The binder covered a surface of the Acidithiobacillaceae host attachment protein made of strands and neighboring loops, where aromatic and aliphatic side chains lay among charged groups and exposed backbone.

Target sequence: MGAKTWILVANGSSAKLYQRHTSLQMPEYLRAWSHEDSRKHAADLIADSAAGRSQQSFAHGARPAIEPQSSAKENEKQDFAAELGSFLNEERKQGAFEALILVASPEFLGLLREALDHPSQASLTLSVAKDYTHASAEELLRHINEHQEKP

Starting minibinder, 64 residues: NPPVPKGMTRYELLKDQYDWTLSAMRALIPYIVEEGSEEALAQFNRLAVRFDRLRAEIEAEEAQ

The binder's first helix supplied most of the interface, lying against target Met26, Tyr29 and the region around Ala137. Its second helix hydrogen-bonded to the target backbone, and its N-terminal loop rested near target Ala32. All structures and changes in binding described here were computed, not measured. Each design was made from, and compared with, the best so far, called the incumbent.

The first design put lysine in place of Tyr31, a first-helix residue that leaned on target Gln25. Its affinity was estimated to be lower than the incumbent's. No reliable pose emerged, but a flexible, charged chain probably replaced the ring's broad packing surface poorly.

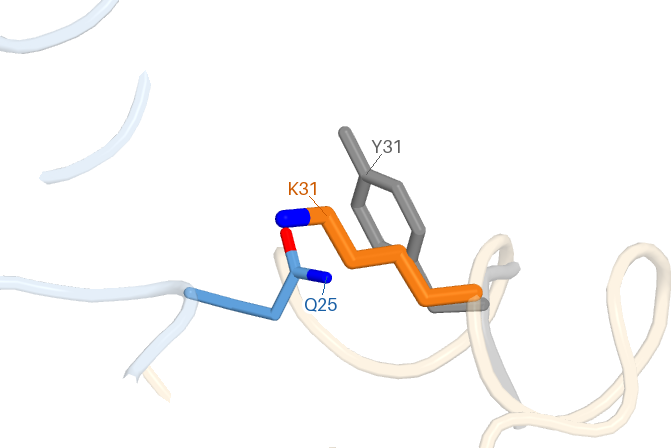
Lysine (orange) in place of Tyr31 (gray), laid onto the earlier pose beside target Gln25 (blue). These views use one predicted model apiece and draw its polar contacts as dashes; the text follows the consensus of the predictions, so the two can differ.

The next design combined serine in place of Lys6, which grazed target Ser34, with glutamate in place of Asp16, which formed a salt bridge with target Lys16 and a hydrogen bond with target Tyr29. The pair appeared unfavorable to modelled binding. The pose was uncertain; a longer acid may have misaligned those bonds, though neither substitution was tested alone.

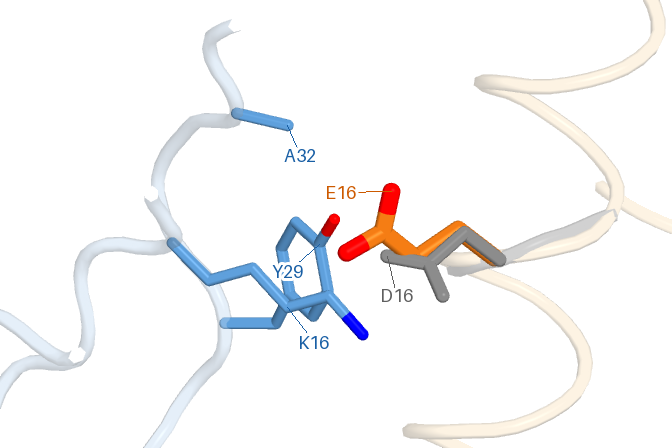
Glutamate in place of Asp16, overlaid on the earlier pose with target Lys16, Tyr29 and Ala32.

Asparagine in place of Asp16 kept the size of that partner for target Lys16 and Tyr29 while removing its charge. Predicted binding dropped. No dependable structure resulted, but an amide cannot form a salt bridge, which suggested that the charge mattered.

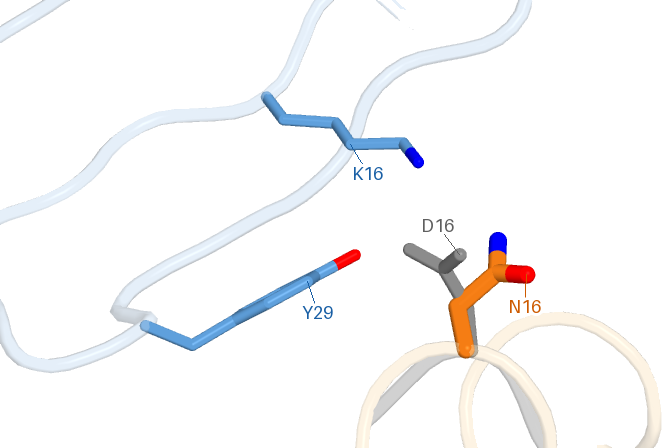
Asparagine in place of Asp16, set on the earlier pose near target Lys16 and Tyr29.

Glycine in place of Ala24, which touched target Met26, was paired with lysine in place of Tyr31, the neighbor of target Gln25. The binder ended up with weaker computed binding. Its placement was unresolved, and since the lysine had been unfavorable alone, the glycine's share was unclear.

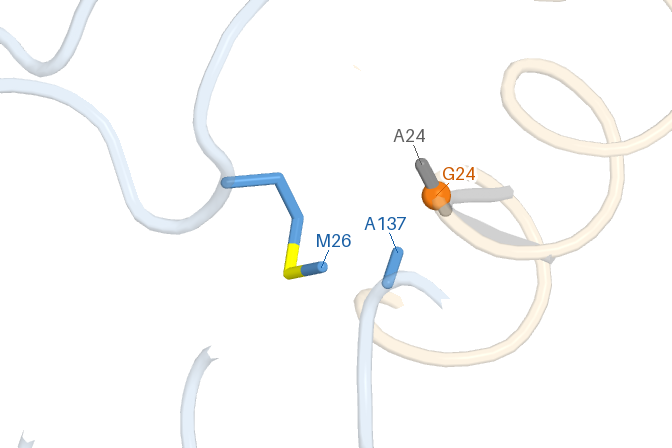
Glycine in place of Ala24, overlaid on the earlier pose with target Met26 and Ala137.

Another design carried arginine in place of Leu28, which lay against target Gln25 and Met26, and tyrosine in place of Arg46, which brushed target Leu24. Together they were a predicted loss for binding. No clear pose was found. A charge may have suited the greasy methionine poorly, but either substitution could have been responsible.

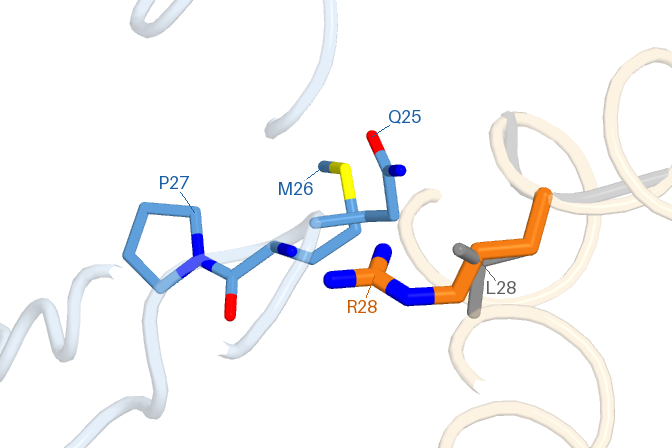
Arginine in place of Leu28, set on the earlier pose by target Gln25, Met26 and Pro27.

The second helix received threonine in place of Glu39, which rested on target Ser23. The binder's modelled grip tightened, and this design became the incumbent. Thr39 met target Leu24 instead, while binder Pro2 lost contact with target Arg31. Threonine's methyl group plausibly made a good neighbor for the nonpolar leucine.

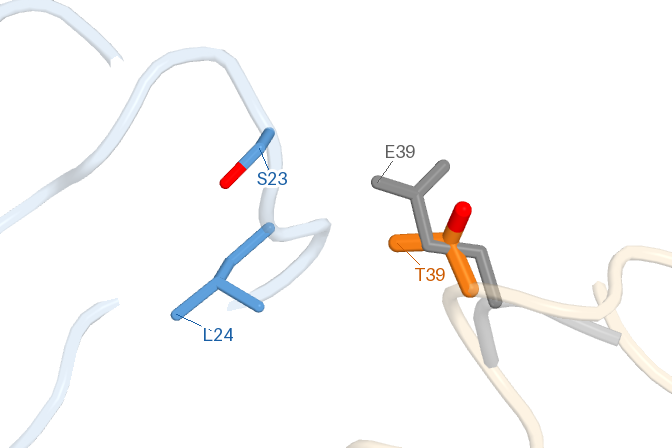
Threonine in place of Glu39, with target Ser23 and Leu24.

Valine in place of Leu13 came next, together with phenylalanine in place of Trp20. The leucine only skimmed target Tyr29 and Ala32, whereas the tryptophan nestled among target Tyr18, Pro27, Tyr29, Ser136, Ala137 and Leu140. Estimated affinity fell far below the incumbent's. No trustworthy pose remained, perhaps because shrinking both side chains left the interface underfilled.

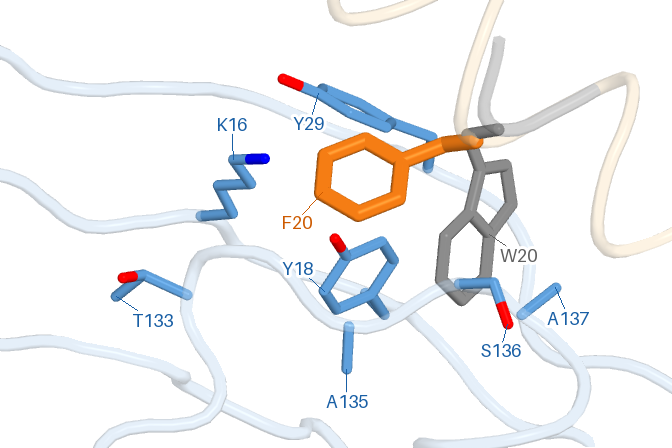
Phenylalanine in place of Trp20, laid onto the earlier pose near target Tyr18, Tyr29 and Ala137.

Phenylalanine in place of Leu13 enlarged the side chain that scarcely reached target Tyr29 and Ala32. In the prediction it seemed favorable to binding, and it joined Thr39 in the incumbent. The ring packed against both target residues, probably filling space that leucine had left open.

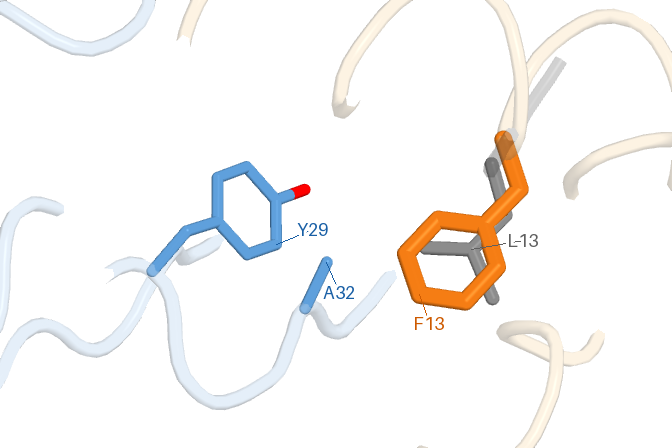
Phenylalanine in place of Leu13, with target Tyr29 and Ala32.

Phenylalanine in place of Trp20 was then tried singly, in the patch bounded by target Tyr18, Tyr29 and Leu140. Computed binding dropped sharply. The complex had no well-defined arrangement; with the rest of the binder as it stood, the smaller ring may have covered too little of the patch.

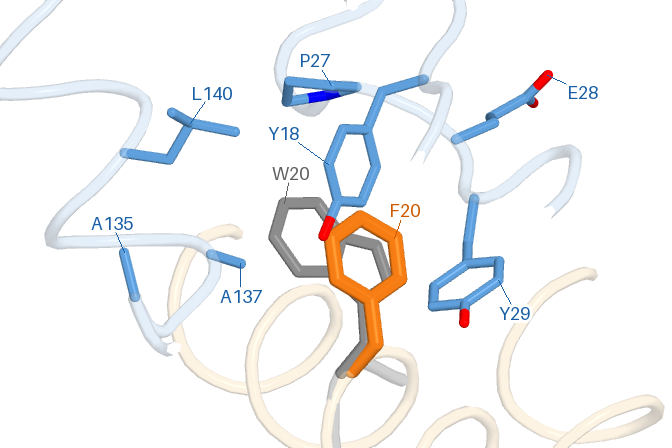
Phenylalanine in place of Trp20, overlaid on the earlier pose among target Tyr18, Pro27, Tyr29 and Leu140.

Glycine in place of Ala24, now alone, removed the methyl group that met target Met26. The binder was expected to bind worse as a result. Gly24 hardly reached target Met26 and Ala137, although binder Trp20 gained a hydrogen bond to the backbone of target Pro27. Lost packing and glycine's low helix propensity likely outweighed that bond.

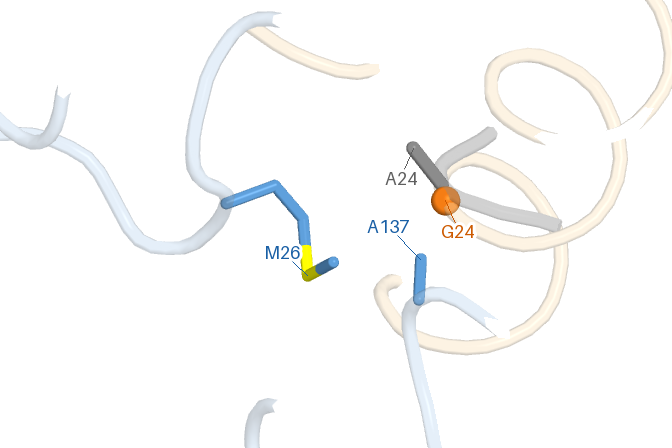
Glycine in place of Ala24, with target Met26 and Ala137.

The N-terminal loop took leucine in place of Pro5, which lay along target Ala32, Trp33 and Ser34, and glutamate in place of Gly7, which grazed target Ser34 and Glu36. The combination was a computed loss for binding. Leu5 contacted target Trp33, Phe80, Glu83 and Leu84, Glu7 formed a salt bridge with target Arg31, and binder Phe13 also reached that arginine. These new contacts did not explain the loss; the loop's shape may have depended on proline or glycine.

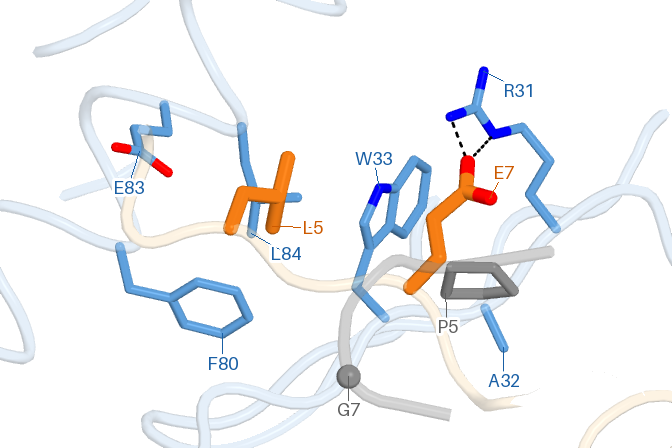
Leucine in place of Pro5 and glutamate in place of Gly7, with the old binder laid onto the new pose near target Arg31, Trp33 and Glu83.

The binder was next altered by phenylalanine in place of Trp20, in the patch around target Tyr18 and Tyr29, and lysine in place of Arg50, which hydrogen-bonded to the backbone of target Tyr29. Its predicted grip tightened, and both substitutions entered the incumbent. Phe20 kept the tryptophan's partners and added target Glu28, while Lys50 preserved the backbone bond. Target Glu28 also gained a hydrogen bond from binder Gln43 and packing from binder Leu47. Phenylalanine alone had fared badly in the same background, so lysine perhaps let the helices settle around the smaller ring. Lysine was never tested alone.

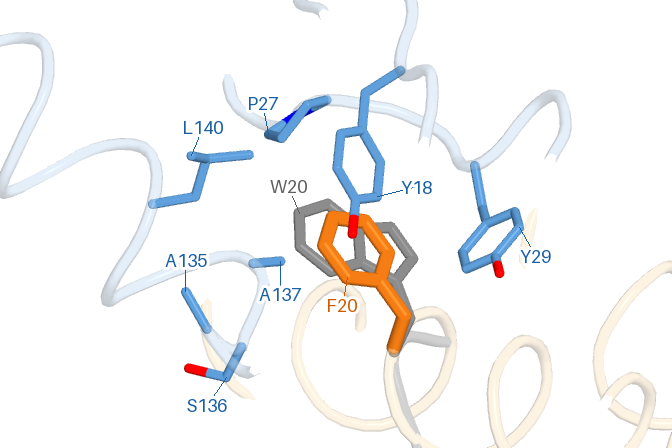
Phenylalanine in place of Trp20, among target Tyr18, Pro27, Tyr29, Ala137 and Leu140.

Lysine in place of Tyr31 was tried in this incumbent, again removing the ring beside target Gln25. Affinity was estimated to be far lower. No reliable pose emerged, and the intervening substitutions had apparently not made the tyrosine dispensable.

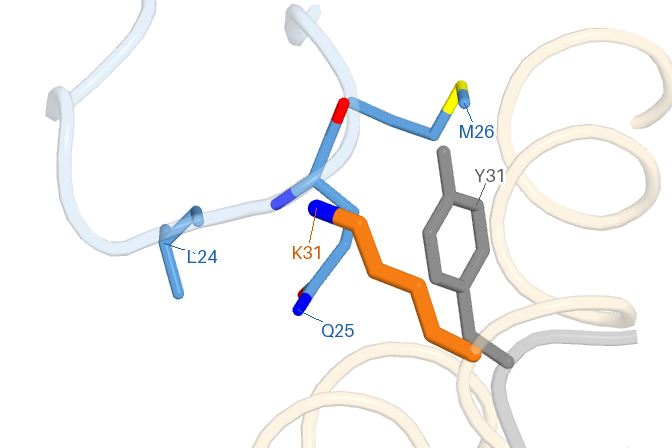
Lysine in place of Tyr31, set on the earlier pose by target Leu24, Gln25 and Met26.

Asparagine in place of Asp52 changed a second-helix residue with no lasting target contact. It seemed inconsequential for modelled binding, and the incumbent stayed. Asn52 did not engage the target either, which probably explained the indifference.

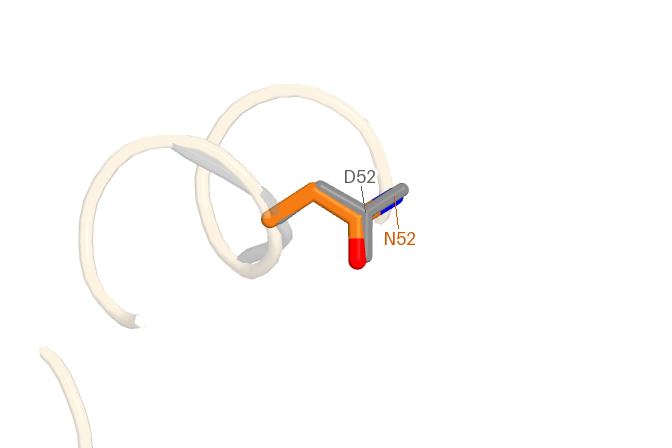
Asparagine in place of Asp52, with no target residue near enough to be drawn.

Arginine in place of Gln17 lengthened a first-helix side chain that rested against target Tyr29. Predicted binding dropped steeply. The pose was unresolved, but a bulky cation may have crowded the binder residues gathered around that tyrosine.

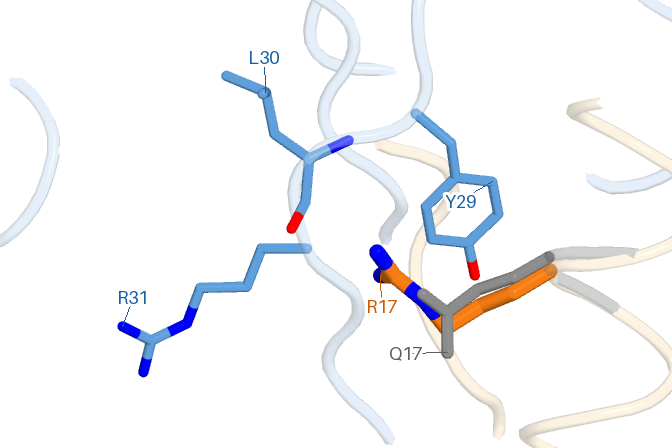
Arginine in place of Gln17, overlaid on the earlier pose with target Tyr29, Leu30 and Arg31.

Leucine in place of Lys50 exchanged the residue bonded to the backbone of target Tyr29. The binder ended up with much weaker computed binding. No convincing pose was found. Unlike arginine and lysine, leucine has no side-chain hydrogen-bond donor, so the second helix likely lost an anchor.

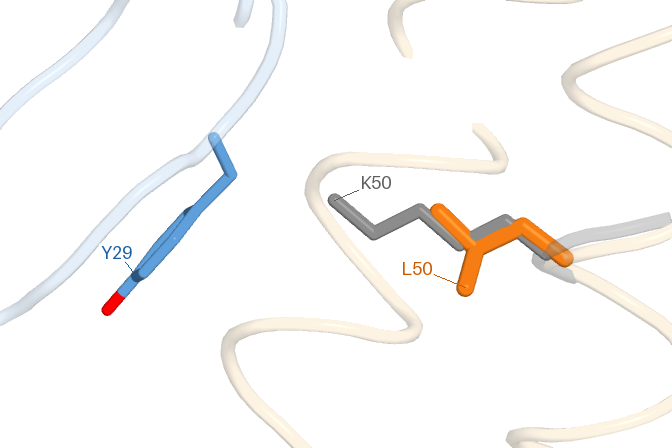
Leucine in place of Lys50, laid onto the earlier pose beside target Tyr29.

Lysine in place of Tyr31, next to target Gln25, was combined with asparagine in place of Asp52, away from the interface. The pair was a large predicted loss for binding. The pose was uncertain, but the single substitutions pointed to removal of the tyrosine as the cause.

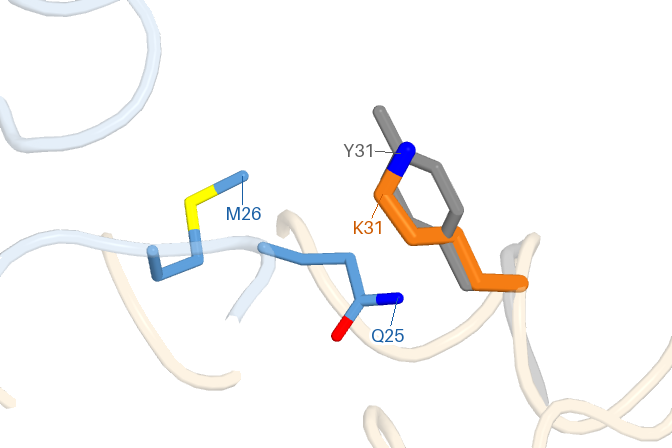
Lysine in place of Tyr31, set on the earlier pose with target Gln25 and Met26.

The best design overall carried Phe13, Phe20, Thr39 and Lys50. It had a confidently modelled interface and was predicted to bind far better than the starting binder.

Final sequence: NPPVPKGMTRYEFLKDQYDFTLSAMRALIPYIVEEGSETALAQFNRLAVKFDRLRAEIEAEEAQ

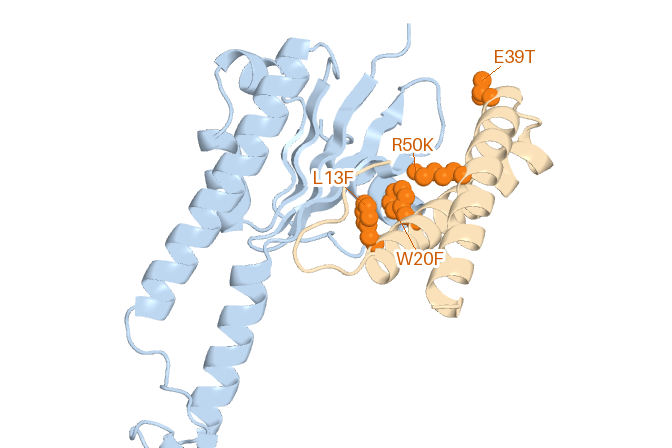
The final complex, with the target pale blue, the binder pale orange and the substituted side chains as orange spheres.

The predictions favored a first helix that surrounded target Tyr29 with phenylalanine at binder position 13, glutamine at 17, an aromatic ring at 20 and aspartate at 16, which also paired with target Lys16. At position 20, phenylalanine was favored only alongside Lys50; with Arg50, tryptophan did much better. Binder Ala24, Leu28 and Tyr31 supplied uncharged packing against the target's Gln25 and Met26 loop. On the second helix, the models preferred threonine to glutamate at 39, although its contact with target Leu24 did not persist in the final complex, and they retained donors to the target backbone at 43 and 50. They disfavored lysine at 31, arginine at 17, glycine at 24, asparagine at 16, leucine at 50, and leucine with glutamate in place of the loop's Pro5 and Gly7.